Engineer: What surface does this minibinder cover?

Analyst: A patch of 5-formyltetrahydrofolate cyclo-ligase made of a helix, short strands and loops, where hydrophobic side chains lie among arginines and lysines.

Engineer: The target sequence is: MDLRARKRELRKAMVERILALDPADRRTHEANLAARFTSLPGFAAAKSVLLYATAFPEEIATQSMLEVALEQGKHLVCPRVDRVQRRLRLYRVGDLNTDFKRGMLGIPEPHDGCPEVEPEQVDWVLVPGLAFDARGYRIGRGAGHYDRLLPTLRHDVPRWALAFDCQMVDALPVEPHDVSLDGVVSPGTTVVCPRPEDTGANPVWRDDDSDRA

The 92-residue starting binder is: VDLEPGEVGGVPVERILDLARYVVFKNVIDADIKPSEATPEERRAFEEKTLRLMREEARRRFPDLSEEQFERVMAYLRELLEEYLEHEASGQ

This is the structural model for those sequences.
């Protein structure tokens, strides 16, 4: 089975697994995750936070997290798919009741009047996915939008995901250009995935390493 | 779609939209089809399969509809799907 077929089967299995969760347990777990996300590394210091608005039944409900971000005075940034350029564009959202419109198939999208935000302005990002592993890799719905977005953010922007326990898997099929996360939080576990560039390697001048032109 | 009455066939539009998203994107995952890259024949096959799945799901979610109400819901779902597929095919 080639890599694409393996990813497709995993996506199908994960959607089925998520939708089979007991509704009361699911709501309890979502509330637990929503209560914890503002304590994740880098969130308190972030001024501008990129959070997705839940569009599909298998996605963790983010409505209360959007509300909390605004209540804490964060600049809330939400994505919208640009179908022509096949990428996510980012928009500042100030009012959850008026700043969203119904997009294709009723997917919630920032209203056309919302100010566009450049990726360099994002300080913290919540990344969606169907499955995650302990290395910080994820499988999304298959469009690759976040895999294309994440490299455009500043290098030091924390990249975190929330997940149900059933979305944590042992190992995902990974392609060379897949982008890893800094961590994933589920009700039962927290996975921290230090990036190589976060190991404290700093281009501080040293006699042994000095570049003499 | 600017056919956003509060209800279609006695069903709140939001429930119909939830069904549409579920079926369309599940079928995209299952079929490994990129509608934006589909040939006209592949698009038609995707559309036909998706409508069949929508009909099955609508029977499960809306079991108390009269046949007239049910067919109005299905007509609306067809419109949503056709608009989705047209947008995915245009210039992409």
């Amino acid at each position: 089975m080639d890599l694409r077929a393996r990813k497709r089967e995993l996506r199908k299995a994960m959607v089925e697994r998520i939708l089979a969760l007991d509704p009361a347990d699911r709501r309890t777990h979502e509330a637990n995750l929503a209560a914890r996300f503002t304590s994740l590394p880098g969130f308190a210091a972030a001024k501008s936070v990129l959070l997705y608005a839940t569009a599909f039944p298998e996605e963790i409900a983010t409505q209360s997290m959007l509300e909390v971000a605004l209540e804490q005075g964060k600049h809330l940034v939400c994505p919208r798919v640009d179908r022509v350029q096949r990428r996510l564009r980012l928009y500042r959202v100030g009012d959850l009741n008026t700043d969203f419109k119904r997009g294709m198939l009723g997917i919630p999208e920032p209203h056309d009047g919302c100010p566009e935000v450049e990726p360099e302005q994002v300080d913290w990002v919540l990344v969606p996915g169907l499955a995650f592993d302990a290395r910080g890799y994820r499988i999304g719905r298959g469009a690759g939008h976040y895999d294309r977005l994440l490299p455009t953010l500043r290098h030091d922007v924390p990249r975190w995901a929330l997940a149900f326990d059933c979305q944590m898997v042992d190992a995902l099929p990974v392609e060379p250009h897949d982008v890893s996360l800094d961590g994933v939080v589920s009700p039962g576990t927290t996975v921290v995935c230090p990036r190589p560039e976060d190991t404290g390697a700093n281009p501080v001048w040293r006699d042994d390493d000095s570049d003499r032109a | 779609v600017d056919l956003e009455p509060g209800e279609v066939g006695g069903v709140p539009v939001e429930r119909i939209l939830d069904l549409a998203r579920y079926v369309v994107f599940k079928n995209v995952i299952d079929a490994d089809i990129k509608p934006s890259e589909a040939t006209p024949e592949e698009r038609r096959a995707f559309e036909e399969k998706t409508l069949r799945l929508m009909r099955e799901e609508a029977r499960r979610r809306f079991p108390d509809l009269s046949e007239e109400q049910f067919e109005r819901v299905m007509a609306y779902l067809r419109e949503l799907l056709e608009e989705y597929l047209e947008h995915e095919a245009s210039g992409q």

Analyst: All structures and outcomes here are computed, not measured. Each step is compared with the parent, the best design so far.

Engineer: What do Glu4Gln, Val24Phe and His87Gln do together?

Analyst: Predicted affinity falls. In the binder's opening loop, Gln4 loses the salt bridge to target Arg102. In helix 3, Gln87 keeps target Met104 but loses Arg83, while Phe24 in helix 1 still meets target Leu105. The lost arginine contacts may matter, but no substitution is isolated.

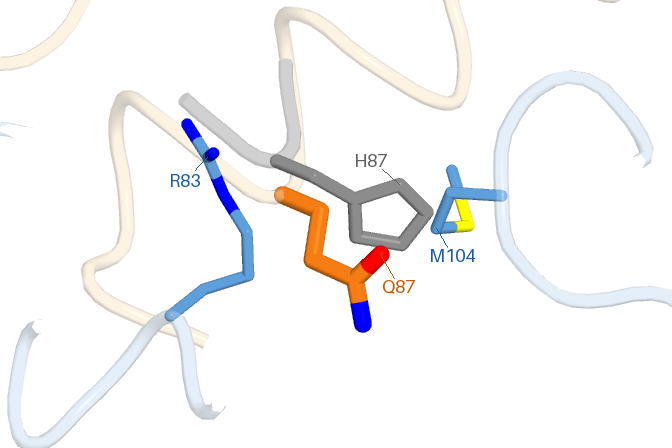
His87Gln beside target Arg83 and Met104, with the old side chain gray, the new one orange and target residues blue. Only one of the repeated predictions is pictured each time, with dashes for its possible hydrogen bonds; a bond that most other predictions lack is treated as absent in the text.

Engineer: And Asp30Glu, Ala31Leu and Leu80Tyr?

Analyst: This step is computed to be strongly unfavorable, with no reliable placement of the binder. In the parent, Asp30 grazes target Lys12, Leu80 grazes target Leu105, and Ala31 has no consistent partner, so the contacts explain little.

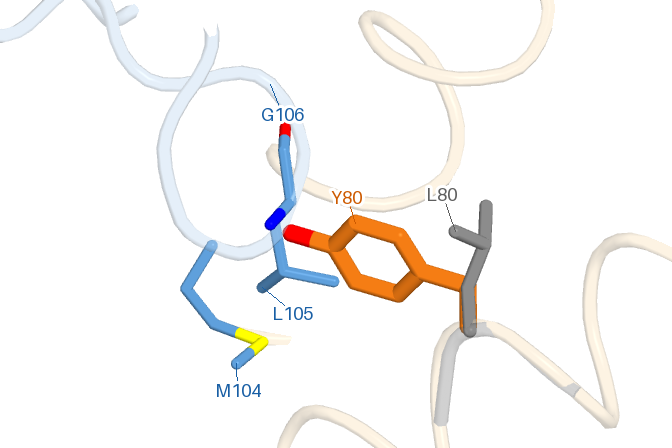
Leu80Tyr laid onto the parent's pose, with target Met104, Leu105 and Gly106.

Engineer: How about Val13Ile, Leu17Ala and Glu83Phe?

Analyst: Predicted affinity is about unchanged. In helix 1, Ala17 gives up leucine's packing against target Arg102 and Gly106, and binder Glu4 loses its salt bridge. Ile13 settles against target Arg102 and Phe83 against target Met104, perhaps compensating. The parent stays.

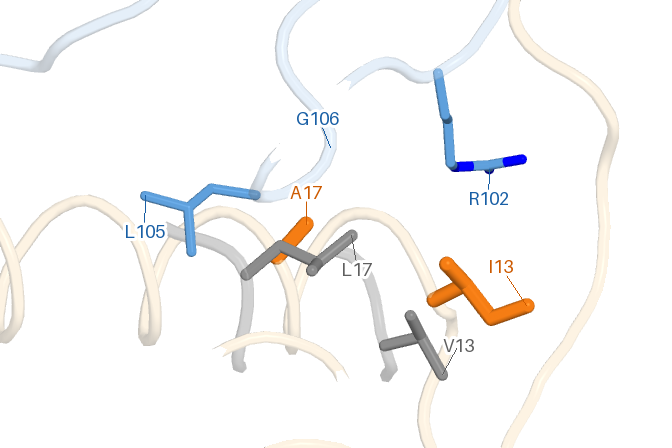
Leu17Ala and Val13Ile with target Arg102, Leu105 and Gly106.

Engineer: What does Leu80Phe do alone?

Analyst: Predicted affinity falls sharply, and no dependable pose emerges. Leu80, in helix 3, only brushes target Leu105. Both variants with a ring here lose the pose, suggesting too little room for one.

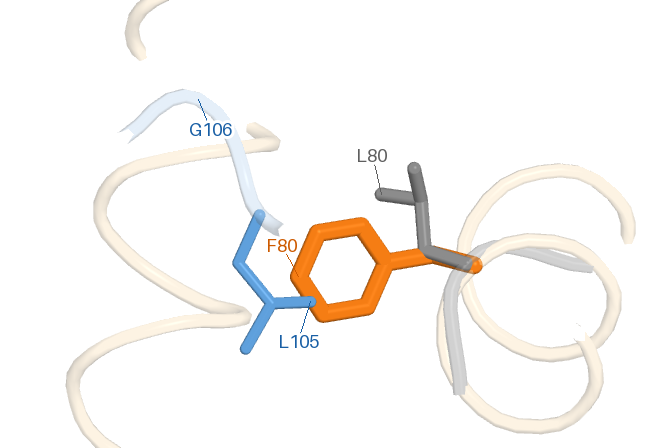
Leu80Phe laid onto the parent's pose, with target Leu105 and Gly106.

Engineer: And Arg21Trp?

Analyst: It is computed to be highly unfavorable, leaving the pose uncertain. From helix 1, Arg21 hydrogen-bonds to the backbone of target Ala55, Leu105 and Gly106 and lies against Leu105. A rigid indole probably cannot reproduce arginine's fan of hydrogen-bond donors.

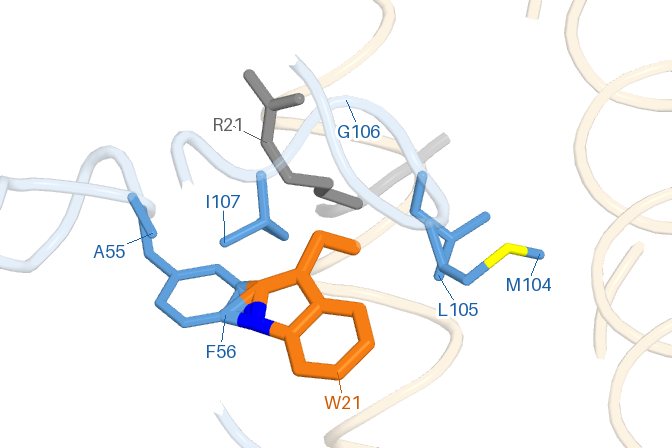
Arg21Trp with target Ala55, Phe56 and Met104 through Ile107.

Engineer: What about Arg21Glu?

Analyst: Predicted affinity falls steeply here too, again without a trustworthy pose. Glutamate is shorter and cannot donate hydrogen bonds to backbone carbonyls, which supports the same reading.

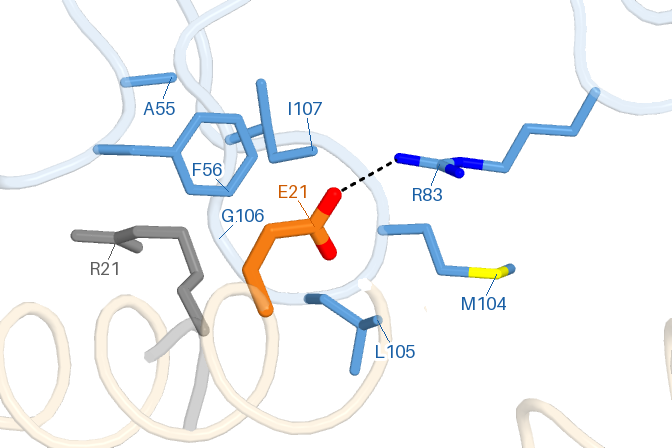
Arg21Glu with target Ala55, Phe56, Arg83 and Met104 through Ile107.

Engineer: How does Leu17Ser fare?

Analyst: It is computed to be roughly neutral, so the parent stays. Leucine's packing against target Arg102 and Gly106 gives way to glancing contact with Leu105 and Gly106. Binder Glu4 loses its salt bridge, while binder Tyr22 gains target Pro57. As with alanine, bulk at position 17 seems dispensable.

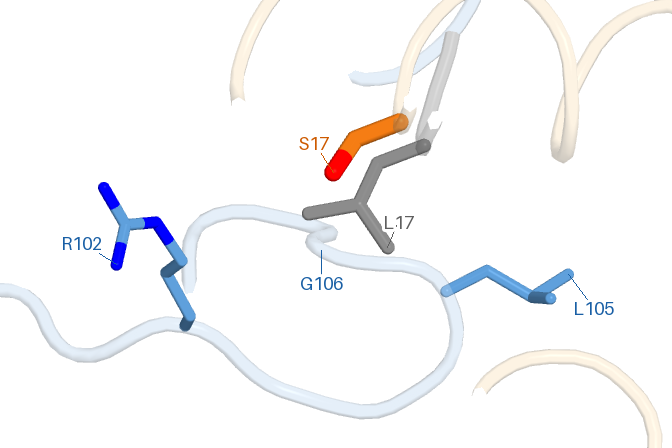
Leu17Ser with target Arg102, Leu105 and Gly106.

Engineer: And Glu4Asp?

Analyst: Predicted affinity rises, and this becomes the parent. Asp4 gives up packing against target Arg102 but keeps the salt bridge, and binder Leu3 gains a backbone hydrogen bond to that arginine. The shorter acid may draw the loop closer.

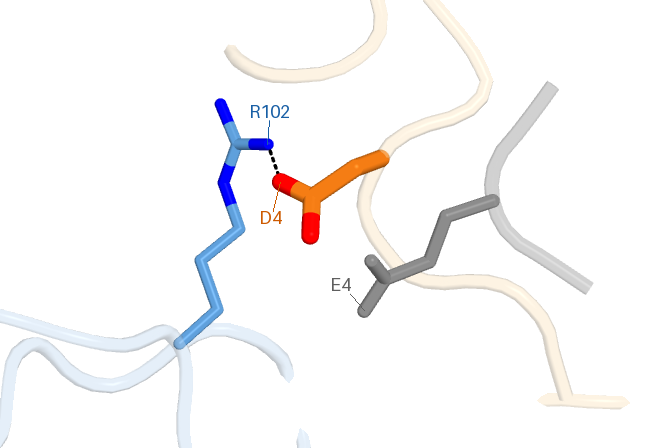
Glu4Asp with target Arg102.

Engineer: What happens with Asp30Leu?

Analyst: It is computed to be strongly favorable and is carried forward. Asp30, in helix 1, only grazes target Lys12, whereas leucine rests against both Lys12 and Glu16. Those charged side chains have hydrocarbon stems, which leucine plausibly covers. Binder Phe25 also gains target Pro57 and a backbone hydrogen bond to Arg141, and binder Lys26 reaches target Leu19, though binder Arg21 loses its bond to target Ala55.

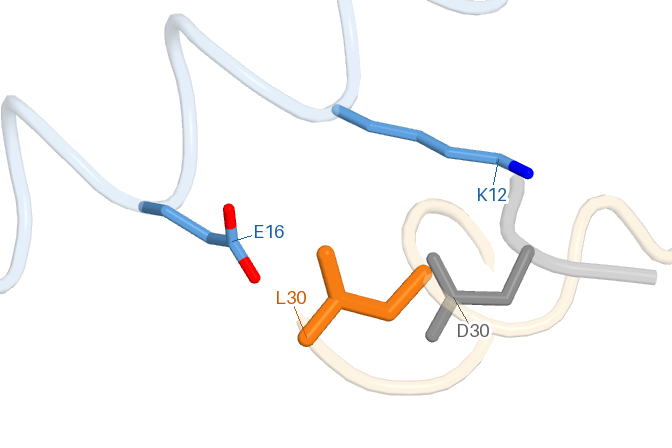
Asp30Leu with target Lys12 and Glu16.

Engineer: And Val28Glu, Ala31Leu and His87Tyr?

Analyst: Predicted affinity rises, and all three join the parent. Glu28 forms a salt bridge with target Arg141, which valine hardly reaches. Tyr87 keeps histidine's packing against target Arg83 and Met104 and adds a backbone hydrogen bond to Arg83. Position 31 still has no stable target contact. Either new bond could help, but the credit cannot be divided.

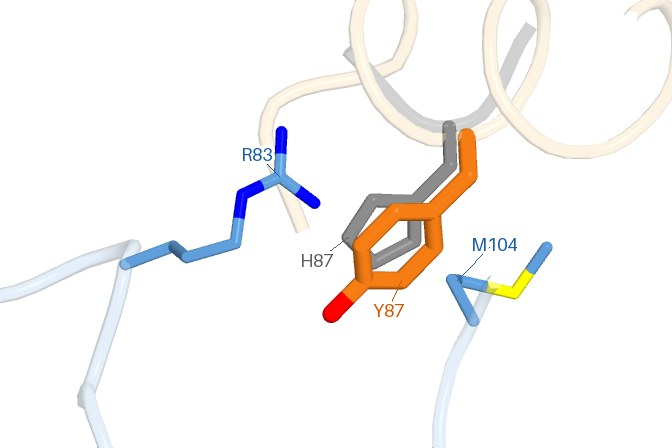
His87Tyr with target Arg83 and Met104.

Engineer: What does Tyr87Lys do?

Analyst: Predicted affinity holds about level, and the parent keeps tyrosine. Lysine retains target Met104 but loses the packing and hydrogen bond with target Arg83, and binder Glu83 slips off Met104. Those contacts appear dispensable here.

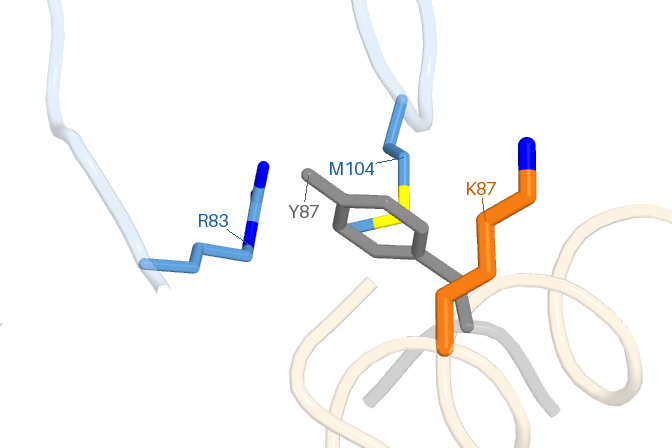
Tyr87Lys with target Arg83 and Met104.

Engineer: How about Ile29Glu?

Analyst: The substitution is computed to be very unfavorable. Ile29, in helix 1, nestles among target Arg11, Lys12, Val15 and Arg141. Glutamate keeps only Lys12 and approaches the like charge of target Glu16. The pose shifts, and binder Phe25 loses target Leu105 and Ile107. Despite its positive charges, this site apparently prefers a hydrophobic group.

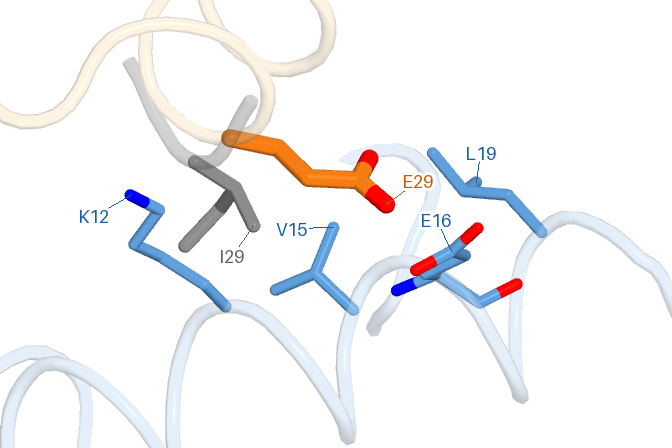
Ile29Glu, with the old binder laid onto the new pose, beside target Lys12, Val15, Glu16 and Leu19.

Engineer: And Val24Tyr, Asp32Glu and Glu88Asp?

Analyst: Predicted affinity falls a long way. Tyr24 still meets target Leu105. Loop residue Glu32 keeps target Arg8 and adds a salt bridge to Lys12, but sits near target Glu9. In helix 3, Asp88 loses the salt bridge and backbone hydrogen bond to target Arg83. Shorter reach, repulsion or added bulk could each contribute.

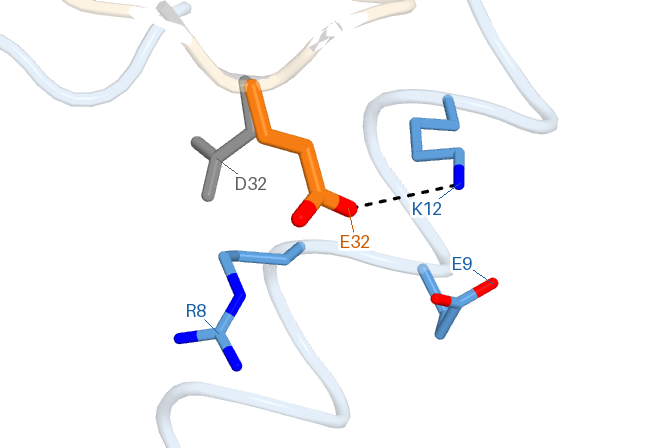
Asp32Glu with target Arg8, Glu9 and Lys12.

Engineer: What about Phe25Met, Glu83Asp and Glu88Gly?

Analyst: Together they are computed to be strongly unfavorable. Met25 keeps target Phe56 and Pro57 but trades Leu105, Ile107 and Arg141 for Val15, Leu19 and Glu58. Binder Asp83 scarcely reaches target Met104, and Gly88 loses target Arg83. Glycine may also loosen the helix, but the causes cannot be separated.

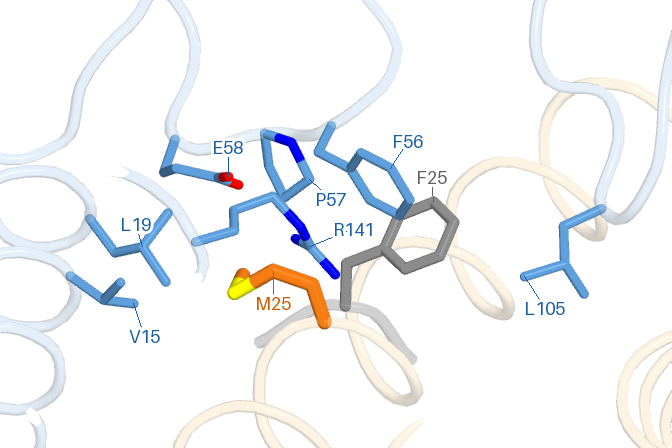
Phe25Met with target Val15, Leu19, Phe56, Pro57, Glu58, Leu105 and Arg141.

Engineer: And Glu88Tyr alone?

Analyst: Predicted affinity falls sharply. Tyrosine only skims target Arg83, without glutamate's salt bridge or backbone hydrogen bond, and binder Ile29 loses target Lys12. Alongside the aspartate and glycine variants, this suggests position 88 needs both negative charge and reach.

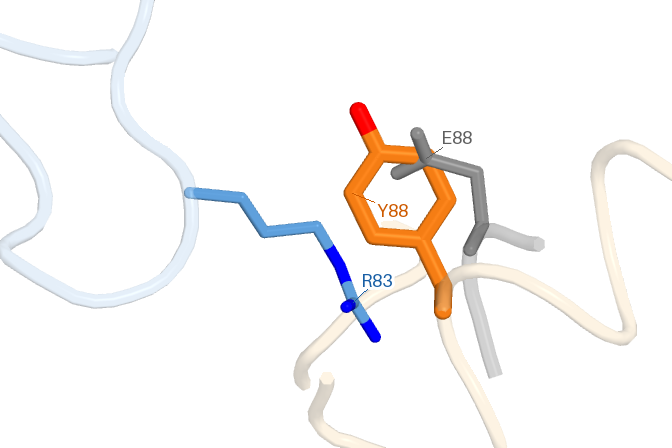
Glu88Tyr with target Arg83.

Engineer: How do Leu17His, Ile29Asp and Asp32Glu fare?

Analyst: The step is computed to be highly unfavorable. His17 adds a hydrogen bond to target Arg102 and Glu32 keeps the salt bridge to target Arg8, but Asp29 holds none of isoleucine's contacts. Given Ile29Glu, position 29 is the likeliest cause, though it is not isolated here.

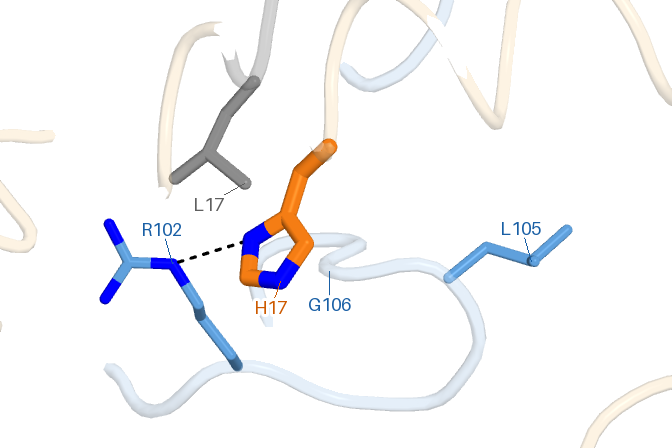
Leu17His with target Arg102, Leu105 and Gly106.

Engineer: Which design comes out best overall?

Analyst: The one carrying Glu4Asp, Val28Glu, Asp30Leu, Ala31Leu and His87Tyr. Its predicted affinity is far above the start's, and its interface is modelled with confidence.

Its sequence is: VDLDPGEVGGVPVERILDLARYVVFKNEILLDIKPSEATPEERRAFEEKTLRLMREEARRRFPDLSEEQFERVMAYLRELLEEYLEYEASGQ

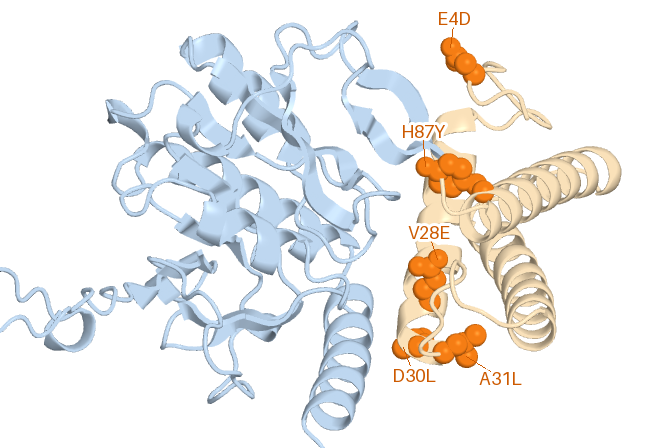
The whole final complex, with the target pale blue, the binder pale orange and side chains that differ from the start as orange spheres.

Engineer: So what does this target want from a binder?

Analyst: The predictions favor a hydrophobic face on helix 1: Phe25 against target Phe56, Pro57, Leu105 and Ile107, with Ile29 and Leu30 against the target helix around Lys12. They also favor arginine at binder position 21, donating hydrogen bonds to the backbone of target Leu105 and Gly106.

Around that core, they favor acids of suitable length facing target arginines: a short Asp4 for Arg102 and a longer Glu88 for Arg83. Binder Glu28 and Asp32 pair with target Arg141 and Arg8, though their separate worth is unknown. Binder positions 17 and 87 look tolerant. The predictions argue against acids at 29, aromatic rings at 80, and giving up either Arg21 or Glu88.